The target is an XRE family transcriptional regulator from Coriobacteriales, or possibly one domain of it.

Target sequence: MAATALGKYLRRLRIDNDELLKTMADKLGIASSTLSSIETGRRNPPKEFAGRLAATYNLDPDELSALQDALDRSRDEVSLRIKELPGQDQQLAVAFARKFACLSEEQKKRLRGILEED

Starting nanobody, numbered sequentially along the chain: QVQLVESGGGLVQPGGSLRLSCAASGSILSIFFMGWYRQAPGKQRELVAHILEDGVTGYADSVKGRFTISRDNAKNTVYLQMNSLKPEDTAVYYCNEARRVFRFGKGPTYKVRESWGQGTQVTVSS

Modelled complex:
């Protein structure tokens, strides 16, 4: 069964630490079956997963960057919590979500530029 | 903009304790990652402890149970309490921060600030 990008990250982390799946699961306080399901994409990792992994393995910012990239590539949806935003910003966020799949390549290029501005 | 200054090092006997301070020139509330690193002569700098913006901490195996990282947001200071010190803990200790970097394409999501302070020397010797 093919591993997700997150699963590949976790397996490499275990190899680098000379650990088995059970050892990592025990350190994270989860069942081995839960960790296996997260690695194959059958279960979403909990919200605190990245932080717990960082603490357990003392991950530096480069390792955290790789972890975040693996998490981003392993999910099939992104959610925004908008309840606390001003009403106009809530409307903008909803419009963005509805329209994103229909944006042209030129529109996406402009959006990328906006998001990369300091 | 935020400058980080290390202090609190010194000479101590094995088994002793020291408390290092990392004083920031401004607020540390928005900093994603604060880390203590150490570098012994002829070795690469290594991360020994860190604290994330949400307060979660992590430690290198070599210091777990002996070192404790903490922060005081009101004083804009991060501390490293070092107990049961061993000769192999001898090094120059540095603190540094990492921030979220916002860009598409290849590149780190979190990047350590490129400048490093002078550090604080810790020497564990009889």
């Amino acid at each position: 069964m093919a591993a997700t990008a997150l699963g590949k990250y976790l397996r490499r982390l275990r190899i680098d630490n000379d650990e088995l799946l059970k050892t990592m699961a025990d350190k994270l306080g989860i069942a081995s079956s839960t960790l296996s399901s997260i690695e194959t994409g059958r279960r979403n990792p909990p919200k605190e997963f990245a932080g717990r992994l960082a603490a357990t393995y003392n991950l530096d910012p480069d390792e955290l960057s790789a972890l975040q990239d693996a998490l981003d590539r392993s999910r099939d949806e992104v959610s925004l919590r908008i309840k606390e935003l001003p009403g106009q910003d809530q409307q903008l966020a909803v419009a963005f979500a509805r329209k994103f799949a229909c944006l042209s390549e030129e529109q996406k290029k402009r959006l990328r530029g906006i998001l990369e501005e300091d | 903009q935020v400058q980080l200054v290390e202090s609190g090092g010194g000479l101590v006997q094995p088994g002793g304790s020291l408390r290092l301070s990392c004083a920031a020139s401004g607020s540390i509330l928005s900093i994603f990652f604060m880390g203590w690193y150490r570098q012994a002569p002829g070795k690469q700098r290594e991360l020994v402890a860190h604290i994330l913006e949400d307060g979660v901490t992590g430690y290198a195996d070599s210091v777990k149970g002996r070192f404790t990282i903490s922060r005081d947001n009101a004083k804009n200071t991060v501390y490293l309490q070092m107990n049961s010190l061993k000769p192999e803990d001898t090094a120059v200790y540095y603190c540094n921060e990492a921030r979220r970097v916002f860009r598409f394409g290849k590149g780190p999501t979190y990047k350590v600030r490129e400048s490093w302070g002078q550090g604080t020397q810790v020497t564990v010797s009889s």

All structures and binding outcomes here are computed, not measured.

## Mutant 1: CDR2 and CDR3

The binder carrying methionine in place of Gly58, phenylalanine in place of both Tyr59 and Tyr110, and tyrosine in place of Phe104 shows a large loss of predicted affinity against the starting design.

Originally, binder Phe104 rests against target Arg112, Leu115 and Glu116, while binder Tyr110 hydrogen-bonds to target Gln68. Phenylalanine lacks the hydroxyl for that bond, but the mutant cannot be placed reliably, so the cause stays open.

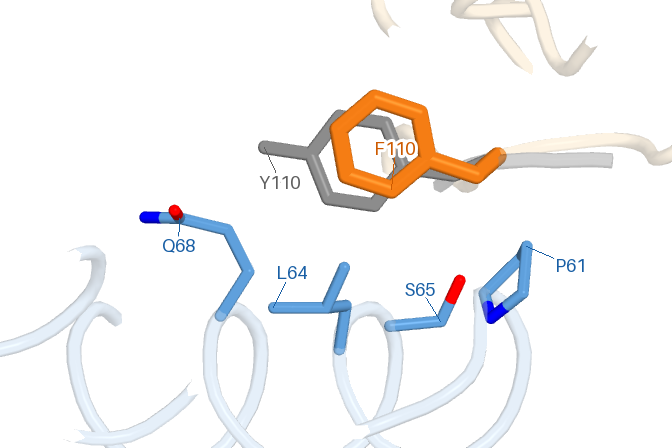
Phenylalanine in place of Tyr110, overlaid on the earlier pose near target Pro61, Leu64, Ser65 and Gln68, with the old side chain gray, the new orange and the target blue. These views use one predicted model apiece and draw its polar contacts as dashes; some don't hold up in repeat predictions, and the text doesn't count them.

## Mutant 2: CDR1 and CDR3

Consider leucine in place of Phe33, histidine in place of Phe102, tryptophan in place of Arg103 and glutamine in place of Thr109, which together greatly worsen predicted binding.

No dependable complex emerges. In the starting design, binder Phe33 covers target Pro61 and Leu64, and binder Phe102 meets target Leu115, so weaker hydrophobic packing is one possible cause.

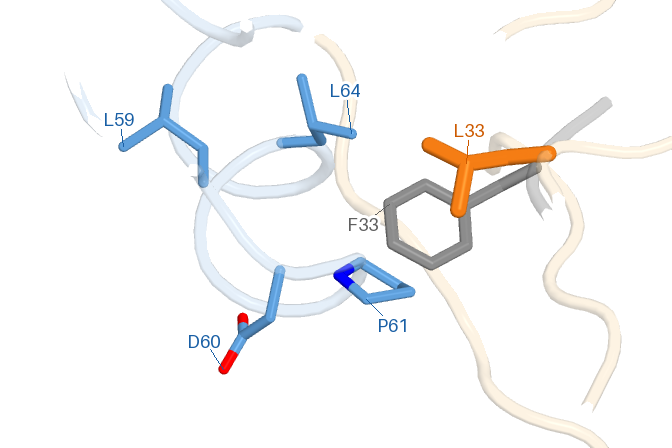
Leucine in place of Phe33, overlaid on the earlier pose near target Asp60, Pro61 and Leu64.

## Mutant 3: Positions 56 and 59

With threonine in place of Val56 and phenylalanine in place of Tyr59, predicted binding is better, and this mutant becomes the current lead.

One substitution adds a hydroxyl and the other removes one. Binder Thr56 only grazes target Gly51, and binder Phe59, like the tyrosine, brushes target Ala55 and Asn58. These faint contacts do not explain the gain.

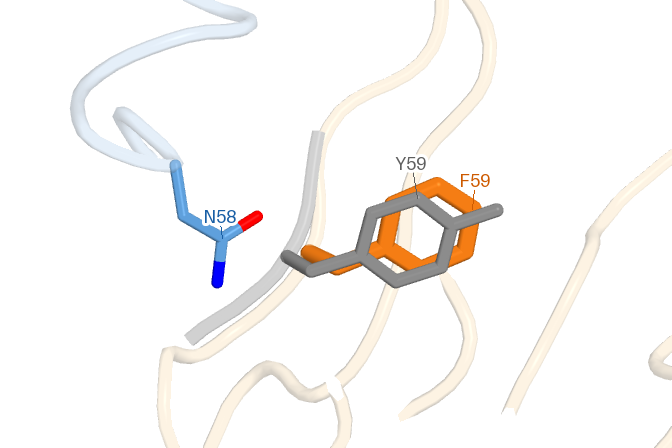
Phenylalanine in place of Tyr59, beside target Asn58.

## Mutant 4: Two phenylalanines

Compared with the current lead, the binder carrying valine in place of Phe33 and glutamine in place of Phe104 shows a large drop in computed affinity.

Its position on the target is uncertain. The two rings cover separate patches, around target Pro61 and Leu115, which a small valine and a polar glutamine probably cover less well.

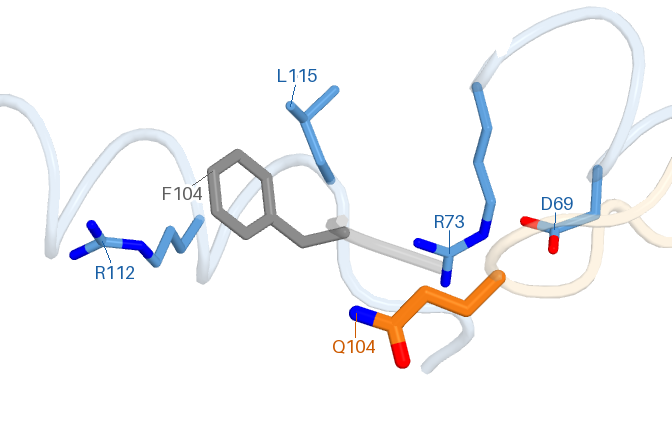
Glutamine in place of Phe104, overlaid on the earlier pose near target Arg112 and Leu115.

## Mutant 5: All three loops

Take asparagine in place of Ser30, isoleucine in place of Leu52, lysine in place of Arg113 and threonine in place of Glu114, which together improve predicted binding. All four carry forward.

Only position 52 touches the target, lightly both before and after. The binder shifts, however: its Phe32 now meets target Pro61 and Leu64, its Thr56 settles against target Gly51, and its Phe33 leaves target Leu64. The gain may come from this repositioning.

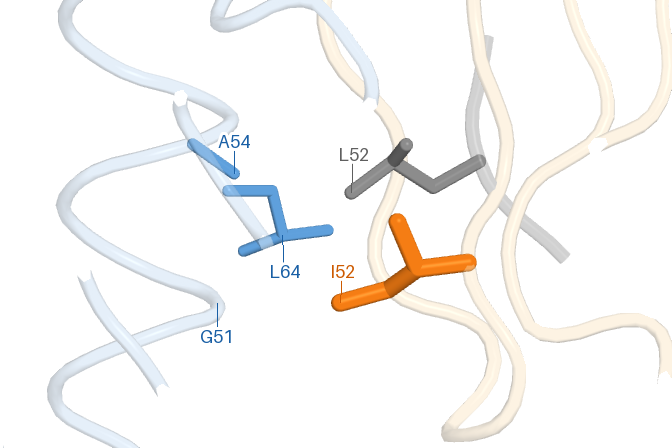
Isoleucine in place of Leu52, near target Gly51, Ala54 and Leu64.

## Mutant 6: Positions 30, 58, 59 and 102

With serine in place of Asn30, alanine in place of Gly58, aspartate in place of Phe59 and glutamine in place of Phe102, modelled binding is worse.

Binder Ala58 and Gln102 gain packing against target Ala55 and Leu115, respectively. But binder Asp59 loses the ring's light contacts, and framework Leu47 loses its packing and backbone hydrogen bond with target Asn58. These losses may outweigh the gains.

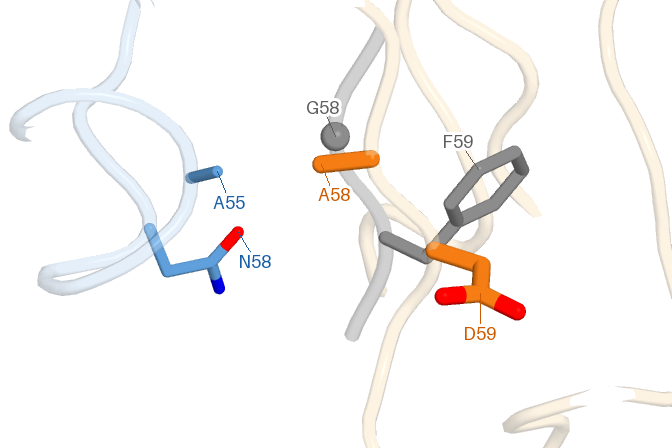
Alanine in place of Gly58 and aspartate in place of Phe59, near target Ala55 and Asn58.

## Mutant 7: Positions 30, 33, 53 and 102

Against the current lead, the binder carrying glycine in place of Asn30, tyrosine in place of Phe33, aspartate in place of Glu53 and methionine in place of Phe102 loses predicted affinity.

Binder Tyr33 adds a hydrogen bond to the backbone of target Leu59, and binder Met102 lies against target Leu115. Meanwhile, binder Tyr110 loses its hold on target Ser65 and Gln68. This mixed exchange offers no clear explanation.

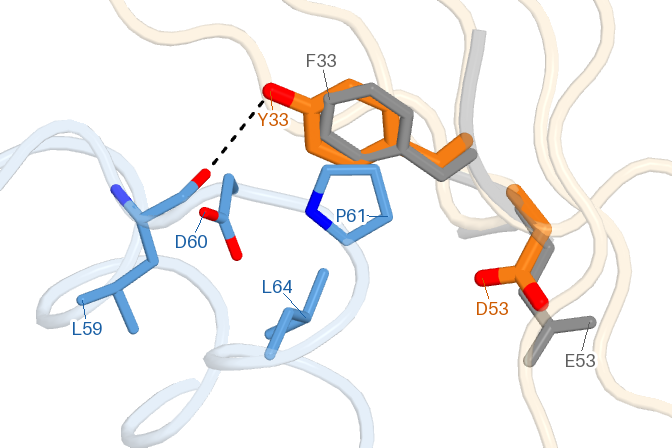
Tyrosine in place of Phe33 and aspartate in place of Glu53, with target Leu59, Asp60, Pro61 and Leu64.

## Mutant 8: Along CDR3

Consider leucine in place of Asn96, phenylalanine in place of Val101, serine in place of Phe102 and arginine in place of Tyr110, which together worsen predicted binding.

Binder Phe101 gains contact with target Asp118. However, binder Arg110 merely skims target Asp69, giving up the tyrosine's contacts with target Ser65 and Gln68. Serine also offers little nonpolar surface to target Leu115, which may contribute.

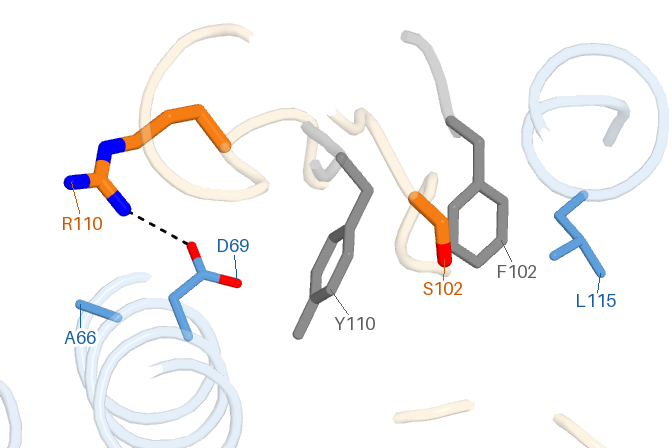
Arginine in place of Tyr110 and serine in place of Phe102, near target Ala66, Asp69 and Leu115, with the old binder overlaid on the new pose.

## Mutant 9: Positions 33, 52, 58 and 104

With tyrosine in place of Phe33, threonine in place of Ile52, glutamate in place of Gly58 and isoleucine in place of Phe104, expected binding is far worse.

There is no trustworthy structure to inspect. Losing the ring against target Leu115, or crowding target Ala55 with a side chain where glycine has none, could each matter.

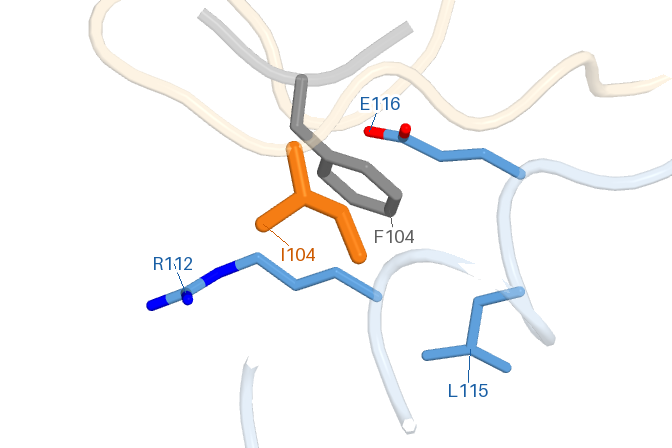
Isoleucine in place of Phe104, with target Arg112, Leu115 and Glu116.

## Mutant 10: Positions 30, 59, 100 and 104

Relative to the current lead, the binder carrying serine in place of Asn30, leucine in place of both Phe59 and Phe104, and lysine in place of Arg100 shows lower predicted affinity.

Binder Leu104 keeps the backbone hydrogen bond to target Glu116 but no longer packs against that residue. Binder Lys100 loses arginine's hydrogen bond to target Gln68. Preserving hydrophobicity and charge may therefore be insufficient without the matching shape.

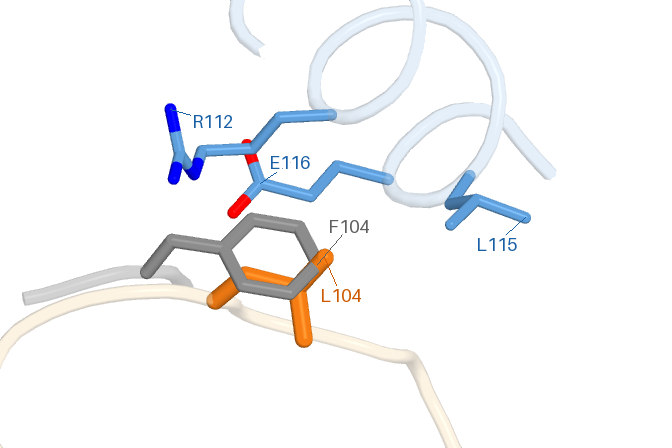
Leucine in place of Phe104, with target Arg112, Leu115 and Glu116.

## Mutant 11: Positions 31, 33, 102 and 107

Take serine in place of Ile31, tyrosine in place of Phe33, isoleucine in place of Phe102 and arginine in place of Gly107, which together improve computed binding. This becomes the current lead.

Binder Ile102 sits against target Leu115, which the phenylalanine only grazes in the previous lead, and binder Arg100 gains a hydrogen bond to the backbone of target Ser65. Such gains may offset placing binder Arg107 near the like-charged target Arg73, and losing hydrogen bonds from binder Leu47 and Tyr110. Binder Tyr33 stays on target Pro61, but it also appears in mutants 7 and 9, so its own effect is unclear.

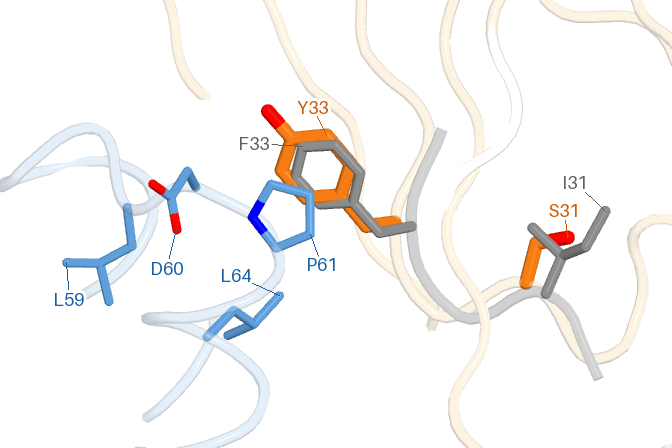
Tyrosine in place of Phe33 and serine in place of Ile31, with target Asp60, Pro61 and Leu64.

## Mutant 12: Positions 57 and 102

With histidine in place of Thr57 and valine in place of Ile102, predicted binding is worse.

Binder position 57 still just brushes target Ala55. Valine still reaches target Leu115 but, being one carbon smaller, may cover it less fully. Binder Arg100 also loses its packing against target Gln68.

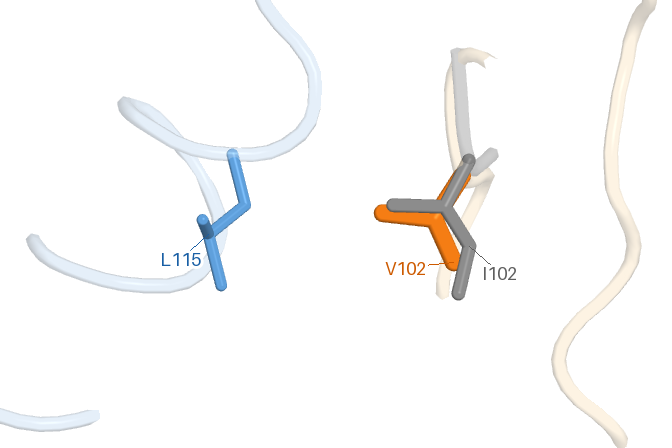
Valine in place of Ile102, beside target Leu115.

## Mutant 13: Positions 58, 100, 104 and 107

Compared with the current lead, the binder carrying proline in place of Gly58, methionine in place of Arg100, valine in place of Phe104 and glycine in place of Arg107 shows a steep fall in predicted affinity.

The mutant has no reliable placement. In the current lead, Arg100 hydrogen-bonds to target Ser65 and Gln68 and forms a salt bridge with target Asp72. Methionine cannot reproduce that network, although the other substitutions may also contribute.

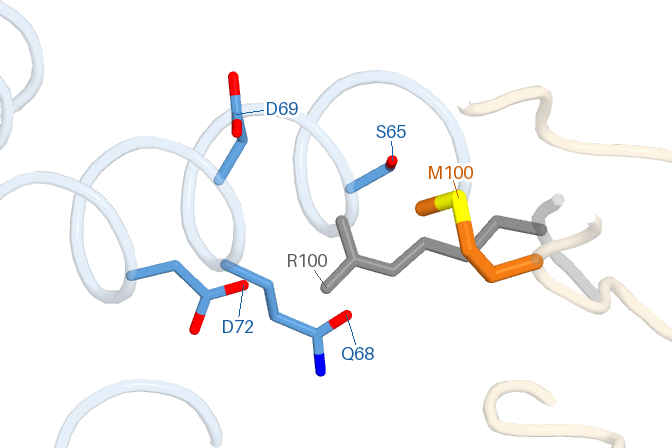
Methionine in place of Arg100, overlaid on the earlier pose near target Ser65, Gln68 and Asp72.

## Mutant 14: Two arginines

Consider tyrosine in place of Arg100 and glutamine in place of Arg103, which together worsen modelled binding.

Binder Tyr100 leans on target Ser65 without arginine's hydrogen bonds or salt bridge. Binder Gln103 loses the bond to the backbone of target Glu116. These missing polar links plausibly explain the decline.

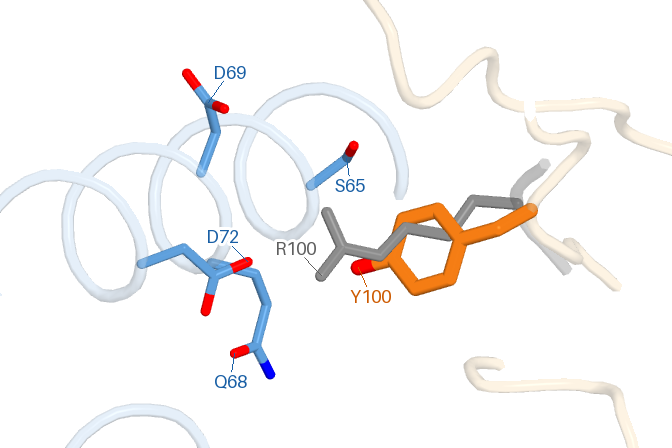
Tyrosine in place of Arg100, near target Ser65, Gln68 and Asp72.

## Mutant 15: Positions 32 and 54

With tyrosine in place of Phe32 and glutamate in place of Asp54, predicted binding is about the same, and neither substitution is kept.

Binder Tyr32 and Glu54 gain hydrogen bonds to the backbones of target Pro61 and Gly51, respectively, while the ring loses contact with target Ser65. The new bonds may only repay that loss and the cost of shedding water.

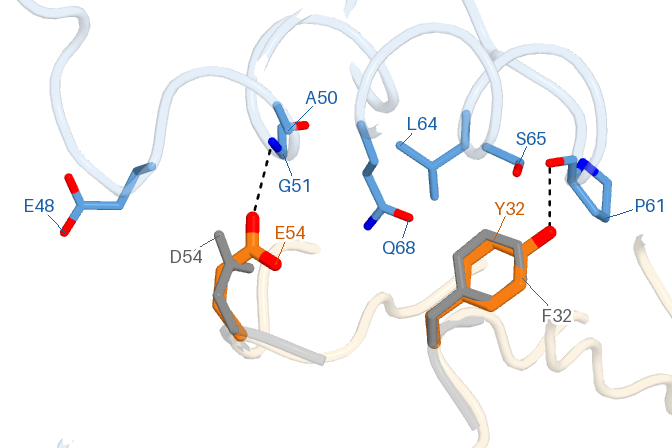
Tyrosine in place of Phe32 and glutamate in place of Asp54, with target Gly51, Pro61, Leu64 and Ser65.

## What the target wants

The best design is mutant 11, which includes the substitutions of mutants 3 and 5. Its predicted binding is far better than the starting design's, and its interface is modelled with moderate confidence.

Final sequence: QVQLVESGGGLVQPGGSLRLSCAASGSILNSFYMGWYRQAPGKQRELVAHIIEDGTTGFADSVKGRFTISRDNAKNTVYLQMNSLKPEDTAVYYCNEARRVIRFGKRPTYKVKTSWGQGTQVTVSS

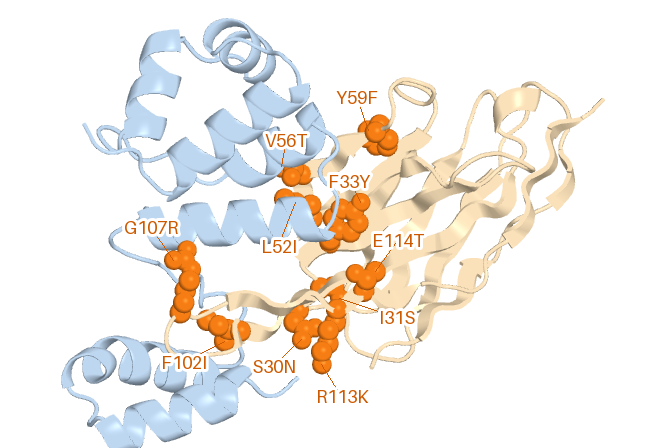
The final complex, with the target pale blue, the binder pale orange and side chains that differ from the start as orange spheres.

Because no substitution is tested alone, preferences at individual positions are inferences. The predictions favor aromatic rings at binder positions 32 and 33, over the patch around target Pro61 and Leu64. They favor arginine at binder position 100, linking target Ser65, Gln68 and Asp72. Around target Leu115 and Glu116, they favor binder Ile102 and Phe104 for packing, with Arg103 supplying a hydrogen bond.

The substitutions to avoid are those that replace binder Phe104, Arg100 or Gly58, or remove the ring at position 33: every mutant containing one is predicted to bind worse. An extra hydrogen bond does not guarantee a predicted gain.